The starting design is a 93-residue helical minibinder that rests mainly its third and fifth helices against the acyl carrier protein of Curtobacterium.

Target sequence: MTETTQEGRVRSDLVTCIRDVAEWHGLIEDDTELADVGLDSLALVDLRDALERDGLAVLTFSDFFTHHTVGALTRRILSLREGDR

Starting binder: PGAIERRFLAADPATRNAILDVALEEALRRVPPGSRPARRIERYLRERRGRREGADRAIVEEHRRDFARAPSLDRLDRIILFFLAVIEAAERQ

The predicted pose of the binder on its target:
């Protein structure tokens, strides 16, 4: 139904980083594929670095291999913050 | 995993680095010159200088031929992501 406040903040922070790294200004929704907004493998290197630099998440490339939509990646980041896997 | 992935997993670090470089060089040939993806690849290749001394040239050449046959840039990009993940995991040990 509605997302939690923490989930909404994580999504908003993630989307901001994606727009910055990919210079993507179009629609981004939970089912948006990372590859469809210009996040090829090396752009994902930059995204990982930006997320870590800004203190949002510490991700591995395996995380991107597994979680390839905005929504899936949001939930992965949320689970890492809650000590969940 | 397929043969590309299995050969990569079996390779030593210098050979893995050379394989990744060759995959990136193939991707560079497939993107528009001067594009943002092209500049990212070029930057990344420059930052990697000197990492492939001692690489097994026969294994690297086998991978080069496989990358040339990759049916799309998207498929090649997924392979590159896999290689990055393997190298990262190995470096953390």
């Amino acid at each position: 139904m509605t997302e939690t406040t923490q989930e909404g903040r994580v999504r908003s922070d993630l989307v901001t980083c994606i727009r910055d790294v990919a210079e993507w200004h179009g629609l981004i929704e939970d089912d948006t594929e990372l590859a469809d907004v210009g996040l090829d493998s090396l752009a994902l290197v930059d995204l990982r670095d930006a997320l870590e630099r800004d203190g949002l998440a510490v991700l591995t490339f395996s995380d991107f291999f597994t979680h390839h939509t905005v929504g899936a990646l949001t939930r992965r980041i949320l689970s890492l913050r809650e000590g969940d896997r | 995993p397929g043969a590309i992935e299995r050969r990569f997993l079996a390779a030593d670090p210098a050979t893995r680095n050379a394989i990744l470089d060759v995959a990136l060089e193939e991707a560079l040939r497939r993107v528009p010159p001067g594009s943002r993806p092209a500049r990212r690849i070029e930057r990344y290749l420059r930052e990697r200088r000197g990492r492939r001394e001692g690489a097994d040239r026969a294994i690297v050449e086998e991978h080069r031929r496989d990358f040339a046959r990759a049916p799309s840039l998207d498929r090649l990009d997924r392979i590159i992501l896999f290689f990055l993940a393997v190298i990262e995991a190995a470096e953390r040990q």

On binder helix 3, Arg36, Arg40 and Arg43 pair with the target's Glu23 and Asp46, while Ile41 and Tyr44 join Leu24 of helix 2 around target Leu42. Helix 5 runs from target Ser41 across Phe61 and Phe65 to Arg48. Every structure and binding verdict here is computed, not measured.

Q: I need a binder at least as good as the starting design. Does the R40M, R43I, I80N mutant clear that bar?

A: No, it is predicted to fall far short. Both arginines formed salt bridges with target Asp46, and Ile80 lay against target Ser41. Losing those charges may matter, but the mutant cannot be placed reliably and no single mutation can be blamed.

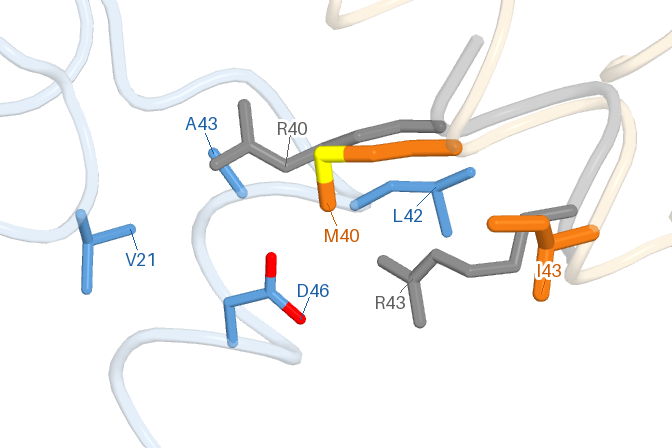
R40M and R43I near target Val21, Leu42, Ala43 and Asp46, with old side chains gray, new ones orange and target residues blue. Here and below, any dashes link polar atoms that lie close in one sampled model; some don't hold up in repeat predictions, and the text doesn't count them.

Q: True or false: relative to the running best, D77Y would favor binding.

A: False; it is predicted to disfavor binding strongly. Asp77, on helix 5, hydrogen-bonds to both the backbone and side chain of target Ser41. Tyrosine keeps only a backbone-mediated bond, suggesting that the carboxylate's bonds outweigh any repulsion from nearby target Asp40.

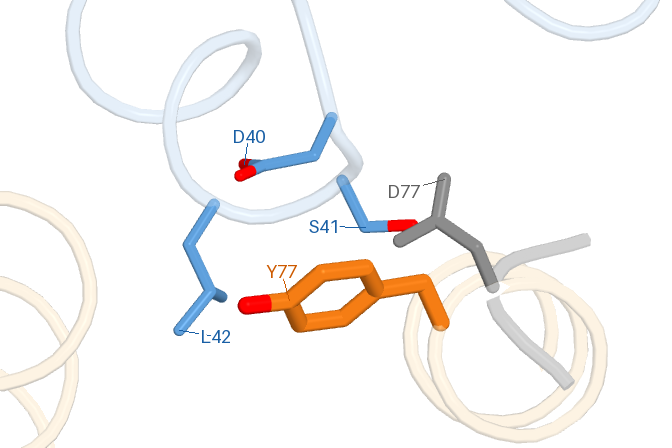
D77Y beside target Asp40, Ser41 and Leu42.

Q: What verdict would you give R36Y, R43E and R78Q together?

A: Unfavorable; predicted binding drops sharply. Arg36 and Arg43 paired with target Glu23 and Asp46, while Arg78 only grazed target Phe65. The new contacts are uncertain, but removing positive charges and adding an acid plausibly suits this acidic surface poorly.

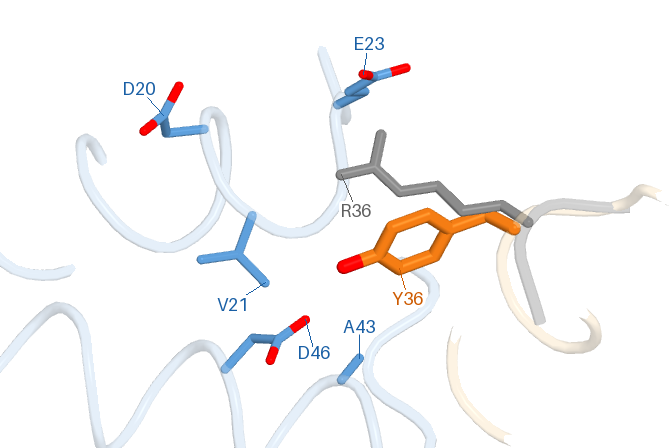
R36Y, laid onto the earlier design's pose, near target Asp20, Val21 and Glu23.

Q: How should the Y44V mutant rank against the running best?

A: About level in predicted binding. Valine touches target Leu42 from helix 3 as tyrosine did, so the ring seems dispensable. The mutation is not kept.

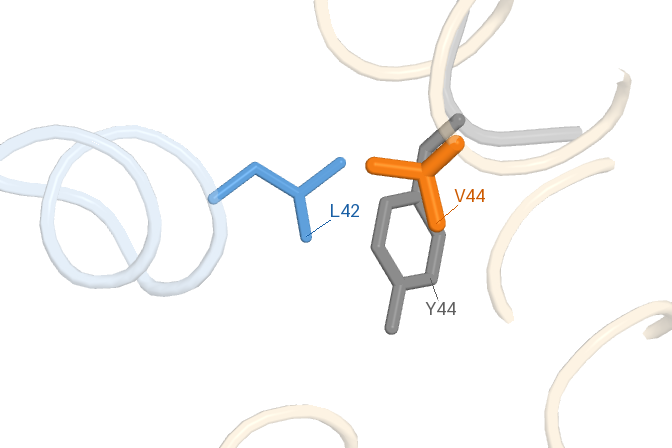
Y44V beside target Leu42.

Q: Should I expect L81V to leave binding intact, or change it?

A: Expect a change for the worse. Leu81, on helix 5, reaches target Ser41, Leu44, Phe61 and Phe65. Valine loses Leu44 and Phe61, and binder Ala85 also parts from Phe61. The shorter side chain probably underfills this hydrophobic patch.

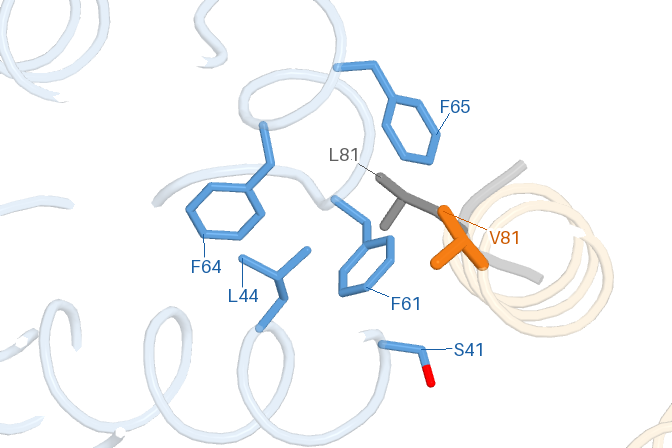
L81V among target Ser41, Leu44, Phe61, Phe64 and Phe65.

Q: Is the R78F mutant at least as good as the running best?

A: Yes, it roughly matches it in predicted binding. Phenylalanine on helix 5 settles against target Phe65, which arginine only brushed, but the added contact brings no evident benefit. The starting design stays.

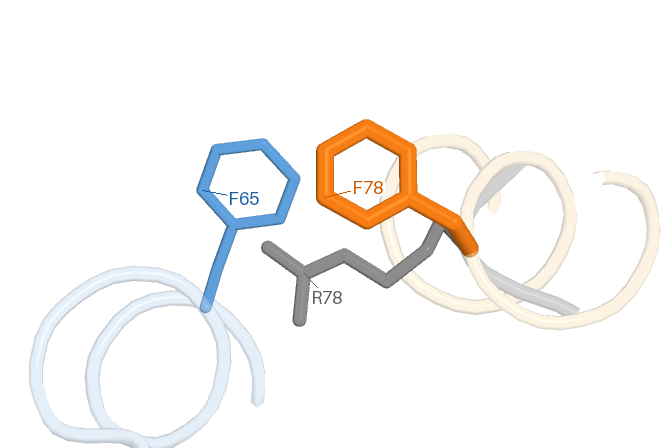
R78F beside target Phe65.

Q: True or false: A85I would favor binding.

A: True, by prediction. Ala85, on helix 5, met only target Phe61, whereas isoleucine also reaches Ser62 and Phe65. The larger hydrophobic side chain probably covers this aromatic patch better, although binder Leu81 and Phe82 lose contact there. This mutant becomes the running best.

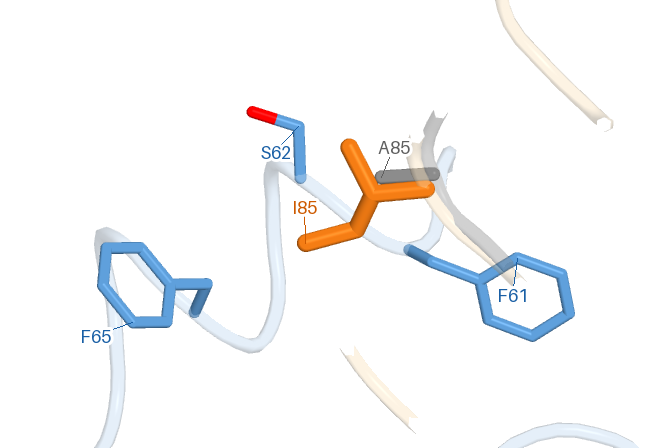
A85I against target Phe61, Ser62 and Phe65.

Q: What is the verdict on I41L, Y44W and L81F together?

A: Unfavorable; modelled binding falls steeply. Binder Leu41 and Trp44 keep their predecessors' contacts around target Leu42, and Phe81 meets target Leu44, Phe61, Phe64 and Phe65. Binder Ile80 and Ile85 lose target Ser41 and Ser62 respectively, but the contacts hardly explain so large a drop.

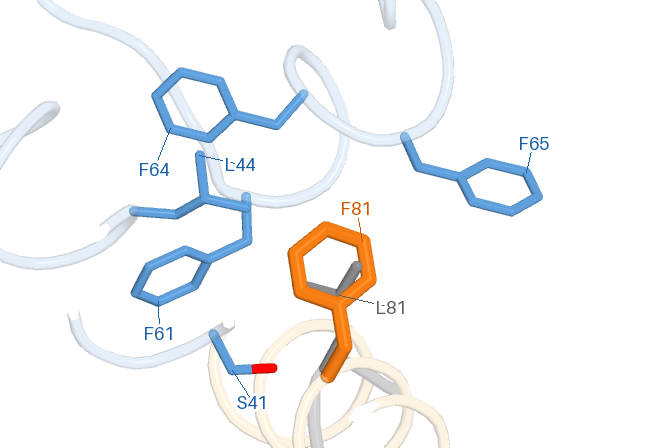
L81F among target Ser41, Leu44, Phe61, Phe64 and Phe65.

Q: Where does the E88D mutant rank against the running best?

A: Below it in predicted binding. On helix 5, aspartate keeps the salt bridge to target Arg48 and the hydrogen bond to the Phe61 backbone, but loses Thr60. Binder Arg92 also comes near target Arg48, and that repulsion may contribute.

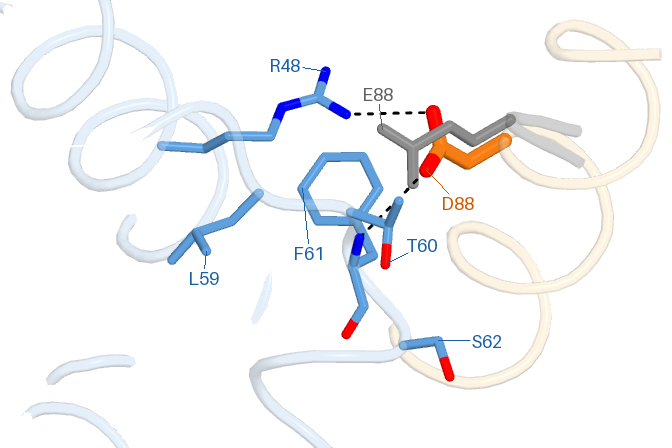
E88D near target Arg48, Thr60 and Phe61.

Q: Would D77H, L81S and E88Y together leave binding intact, or change it?

A: Change it, much for the worse in the prediction. His77 loses the bond to the backbone of target Ser41, and the small, polar Ser81 touches only target Phe65. Tyr88 lies on target Val45 and Phe61 but gives up the Arg48 salt bridge and Phe61 backbone bond. Weakening both polar anchors of helix 5 is a plausible cause.

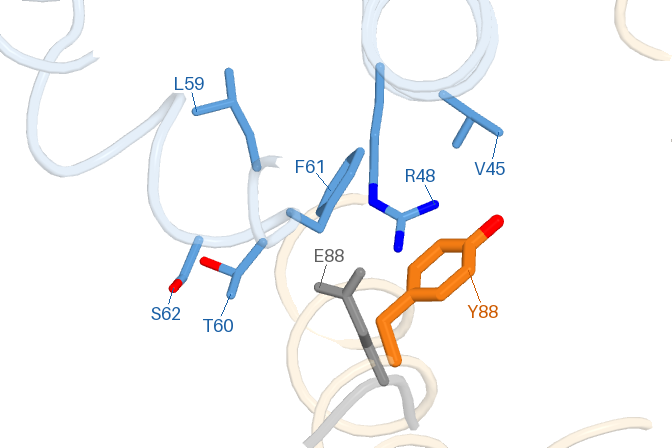
E88Y near target Val45, Arg48, Thr60 and Phe61.

Q: Does the R40H mutant clear the bar set by the running best?

A: No, its predicted binding falls far short. Arg40 bonds to the backbone of target Val21, lies along Leu42 and Ala43, and pairs with Asp46. Histidine manages just a hydrogen bond to Asp46, and binder Arg36 switches its salt bridge from target Glu23 to Asp40. Arginine's reach and charge both seem useful.

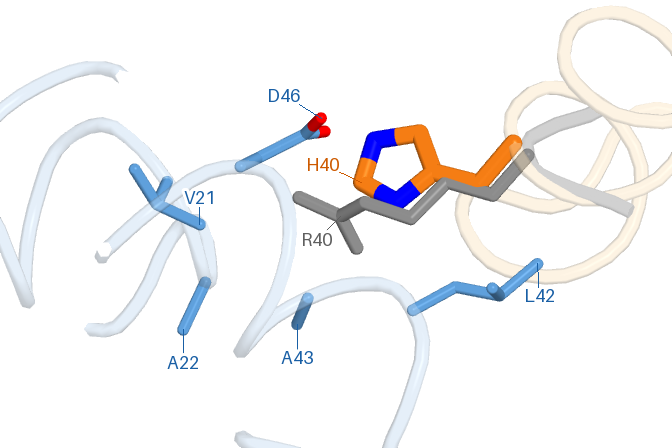
R40H near target Val21, Leu42, Ala43 and Asp46.

Q: True or false: L81F alone would favor binding.

A: False; predicted binding is about unchanged, and the mutation is not kept. Leu81 now only skims the target, while phenylalanine contacts target Leu44, Phe64 and Phe65 and adds a backbone hydrogen bond to Ser41. Since the ring is tolerated, the earlier drop with I41L and Y44W likely involved those mutations or the combination.

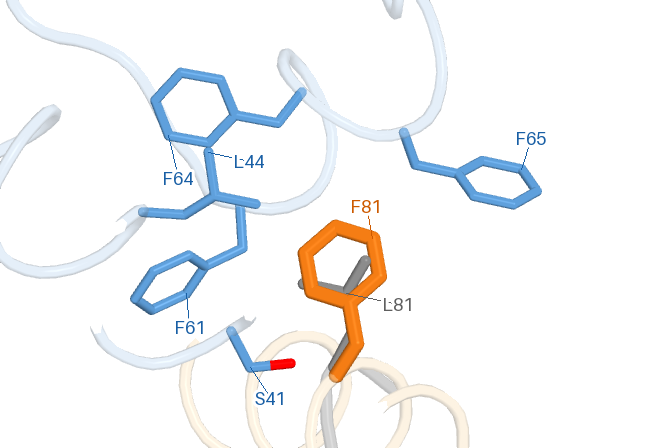
L81F among target Ser41, Leu44, Phe61, Phe64 and Phe65.

Q: What verdict would you give I41A?

A: Neutral; computed binding is essentially flat. Alanine on helix 3 nearly loses isoleucine's contact with target Leu42, perhaps harmlessly because other binder residues still surround it. The running best stays.

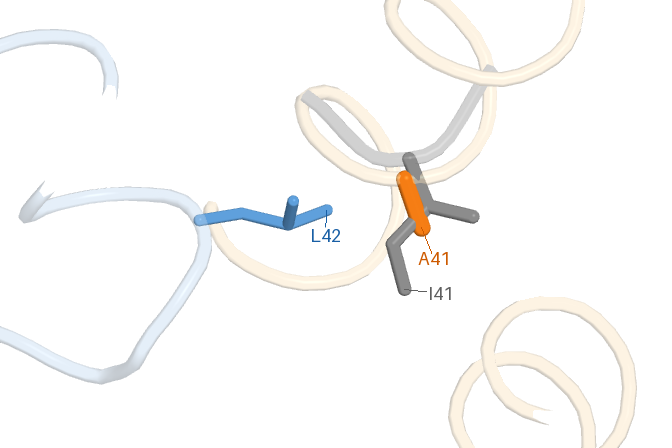
I41A beside target Leu42.

Q: How should the Y44W, S72D, I85E mutant be ranked?

A: Far below the running best in predicted binding. Trp44 still meets target Leu42 and Val45, and loop position 72 has no lasting contact either way. Glu85 loses target Phe65 and puts a charge beside Phe61, while binder Glu88 loses target Thr60 and its Phe61 backbone bond. That charge is a suspect, but so is Trp44, shared with an earlier steep drop.

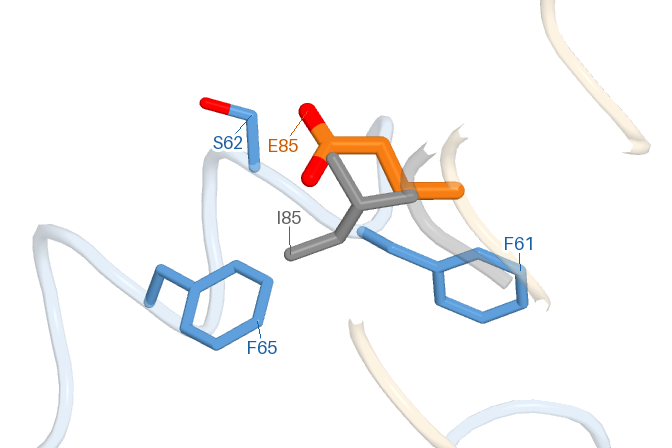
I85E against target Phe61, Ser62 and Phe65.

Q: Should I expect L24F, R40K and D77N together to preserve binding, or change it?

A: Expect a large change for the worse. Phe24 still touches target Leu42. Lys40 keeps the salt bridge to target Asp46 but none of arginine's other contacts, and Asn77 loses the hydrogen bonds to target Ser41. Either loss could matter, though neither is isolated here.

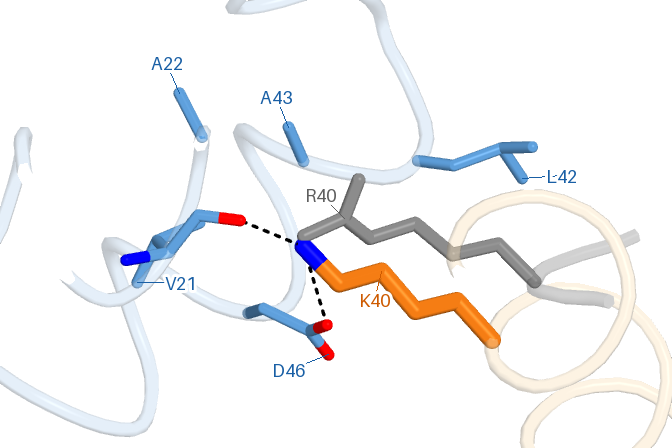
R40K near target Val21, Leu42, Ala43 and Asp46.

Q: I need to at least equal the running best. Does A70V do that?

A: Yes, it is predicted to match it, though it is not adopted. Neither alanine nor valine at this loop position makes lasting contact with the target.

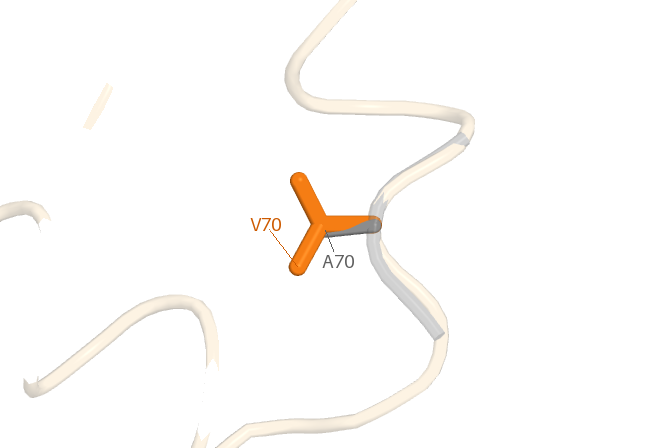
A70V, with no target residue close enough to draw.

Q: True or false: D21A, L81F and E88D together would favor binding.

A: True, by prediction, and all three are kept. Phe81 reaches target Leu44, Phe61, Phe64 and Phe65, where leucine made glancing contact at most. Asp88 holds target Arg48 and Phe61 but not Thr60. Binder position 21, on helix 2, has no steady contact before or after, though removing an acid might suit an acidic target. Alone, L81F was neutral and E88D worse, so the gain may come from D21A or from the combination.

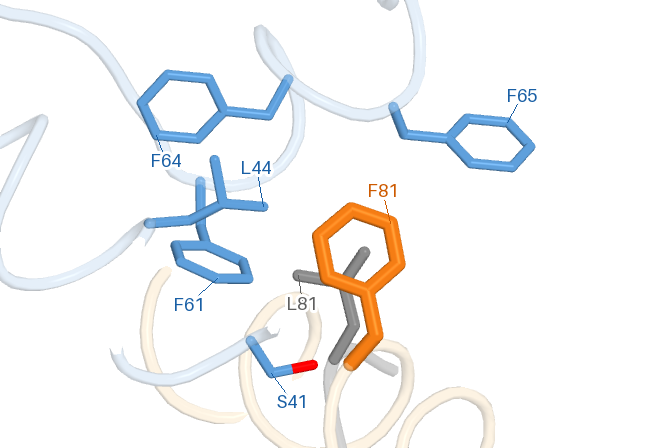
L81F among target Ser41, Leu44, Phe61, Phe64 and Phe65.

The best design overall carries D21A, L81F, A85I and E88D. Its modelled interface is confident, and it is predicted to bind far better than the start.

Final binder: PGAIERRFLAADPATRNAILAVALEEALRRVPPGSRPARRIERYLRERRGRREGADRAIVEEHRRDFARAPSLDRLDRIIFFFLIVIDAAERQ

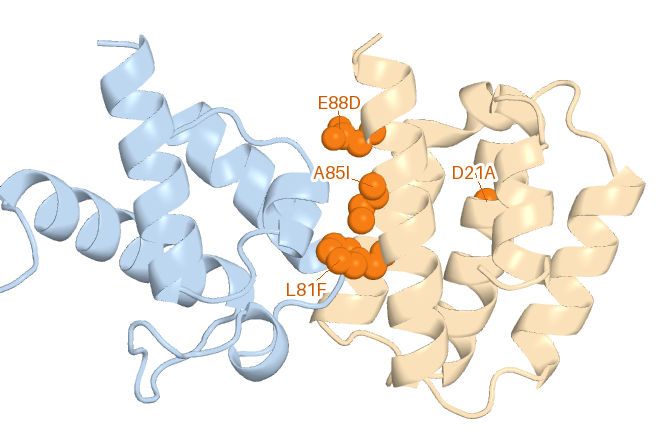
The final complex, with the target pale blue, the binder pale orange and side chains that differ from the start as orange spheres.

Q: What does this target want from a binder?

A: The predictions favor hydrophobic packing flanked by polar anchors. On helix 5, that means isoleucine at 85 and leucine or phenylalanine at 81, facing the target's Phe61 and Phe65 patch. On one side, binder Asp77 hydrogen-bonds to target Ser41. On the other, an acid at 88 meets target Arg48 and the Phe61 backbone, with glutamate preferred when compared alone. Helix 3 does best with arginine at 40, and probably at 36 and 43, facing target Asp46 and Glu23.

Binder positions 41 and 44 each tolerate a smaller side chain, and 70 and 78 accept hydrophobic replacements. The predictions disfavor histidine at 40, tyrosine at 77 and valine at 81. Less certainly, since the evidence comes from combined mutations, they also discourage stripping positive charge from helix 3, tryptophan at 44 and an acid at 85.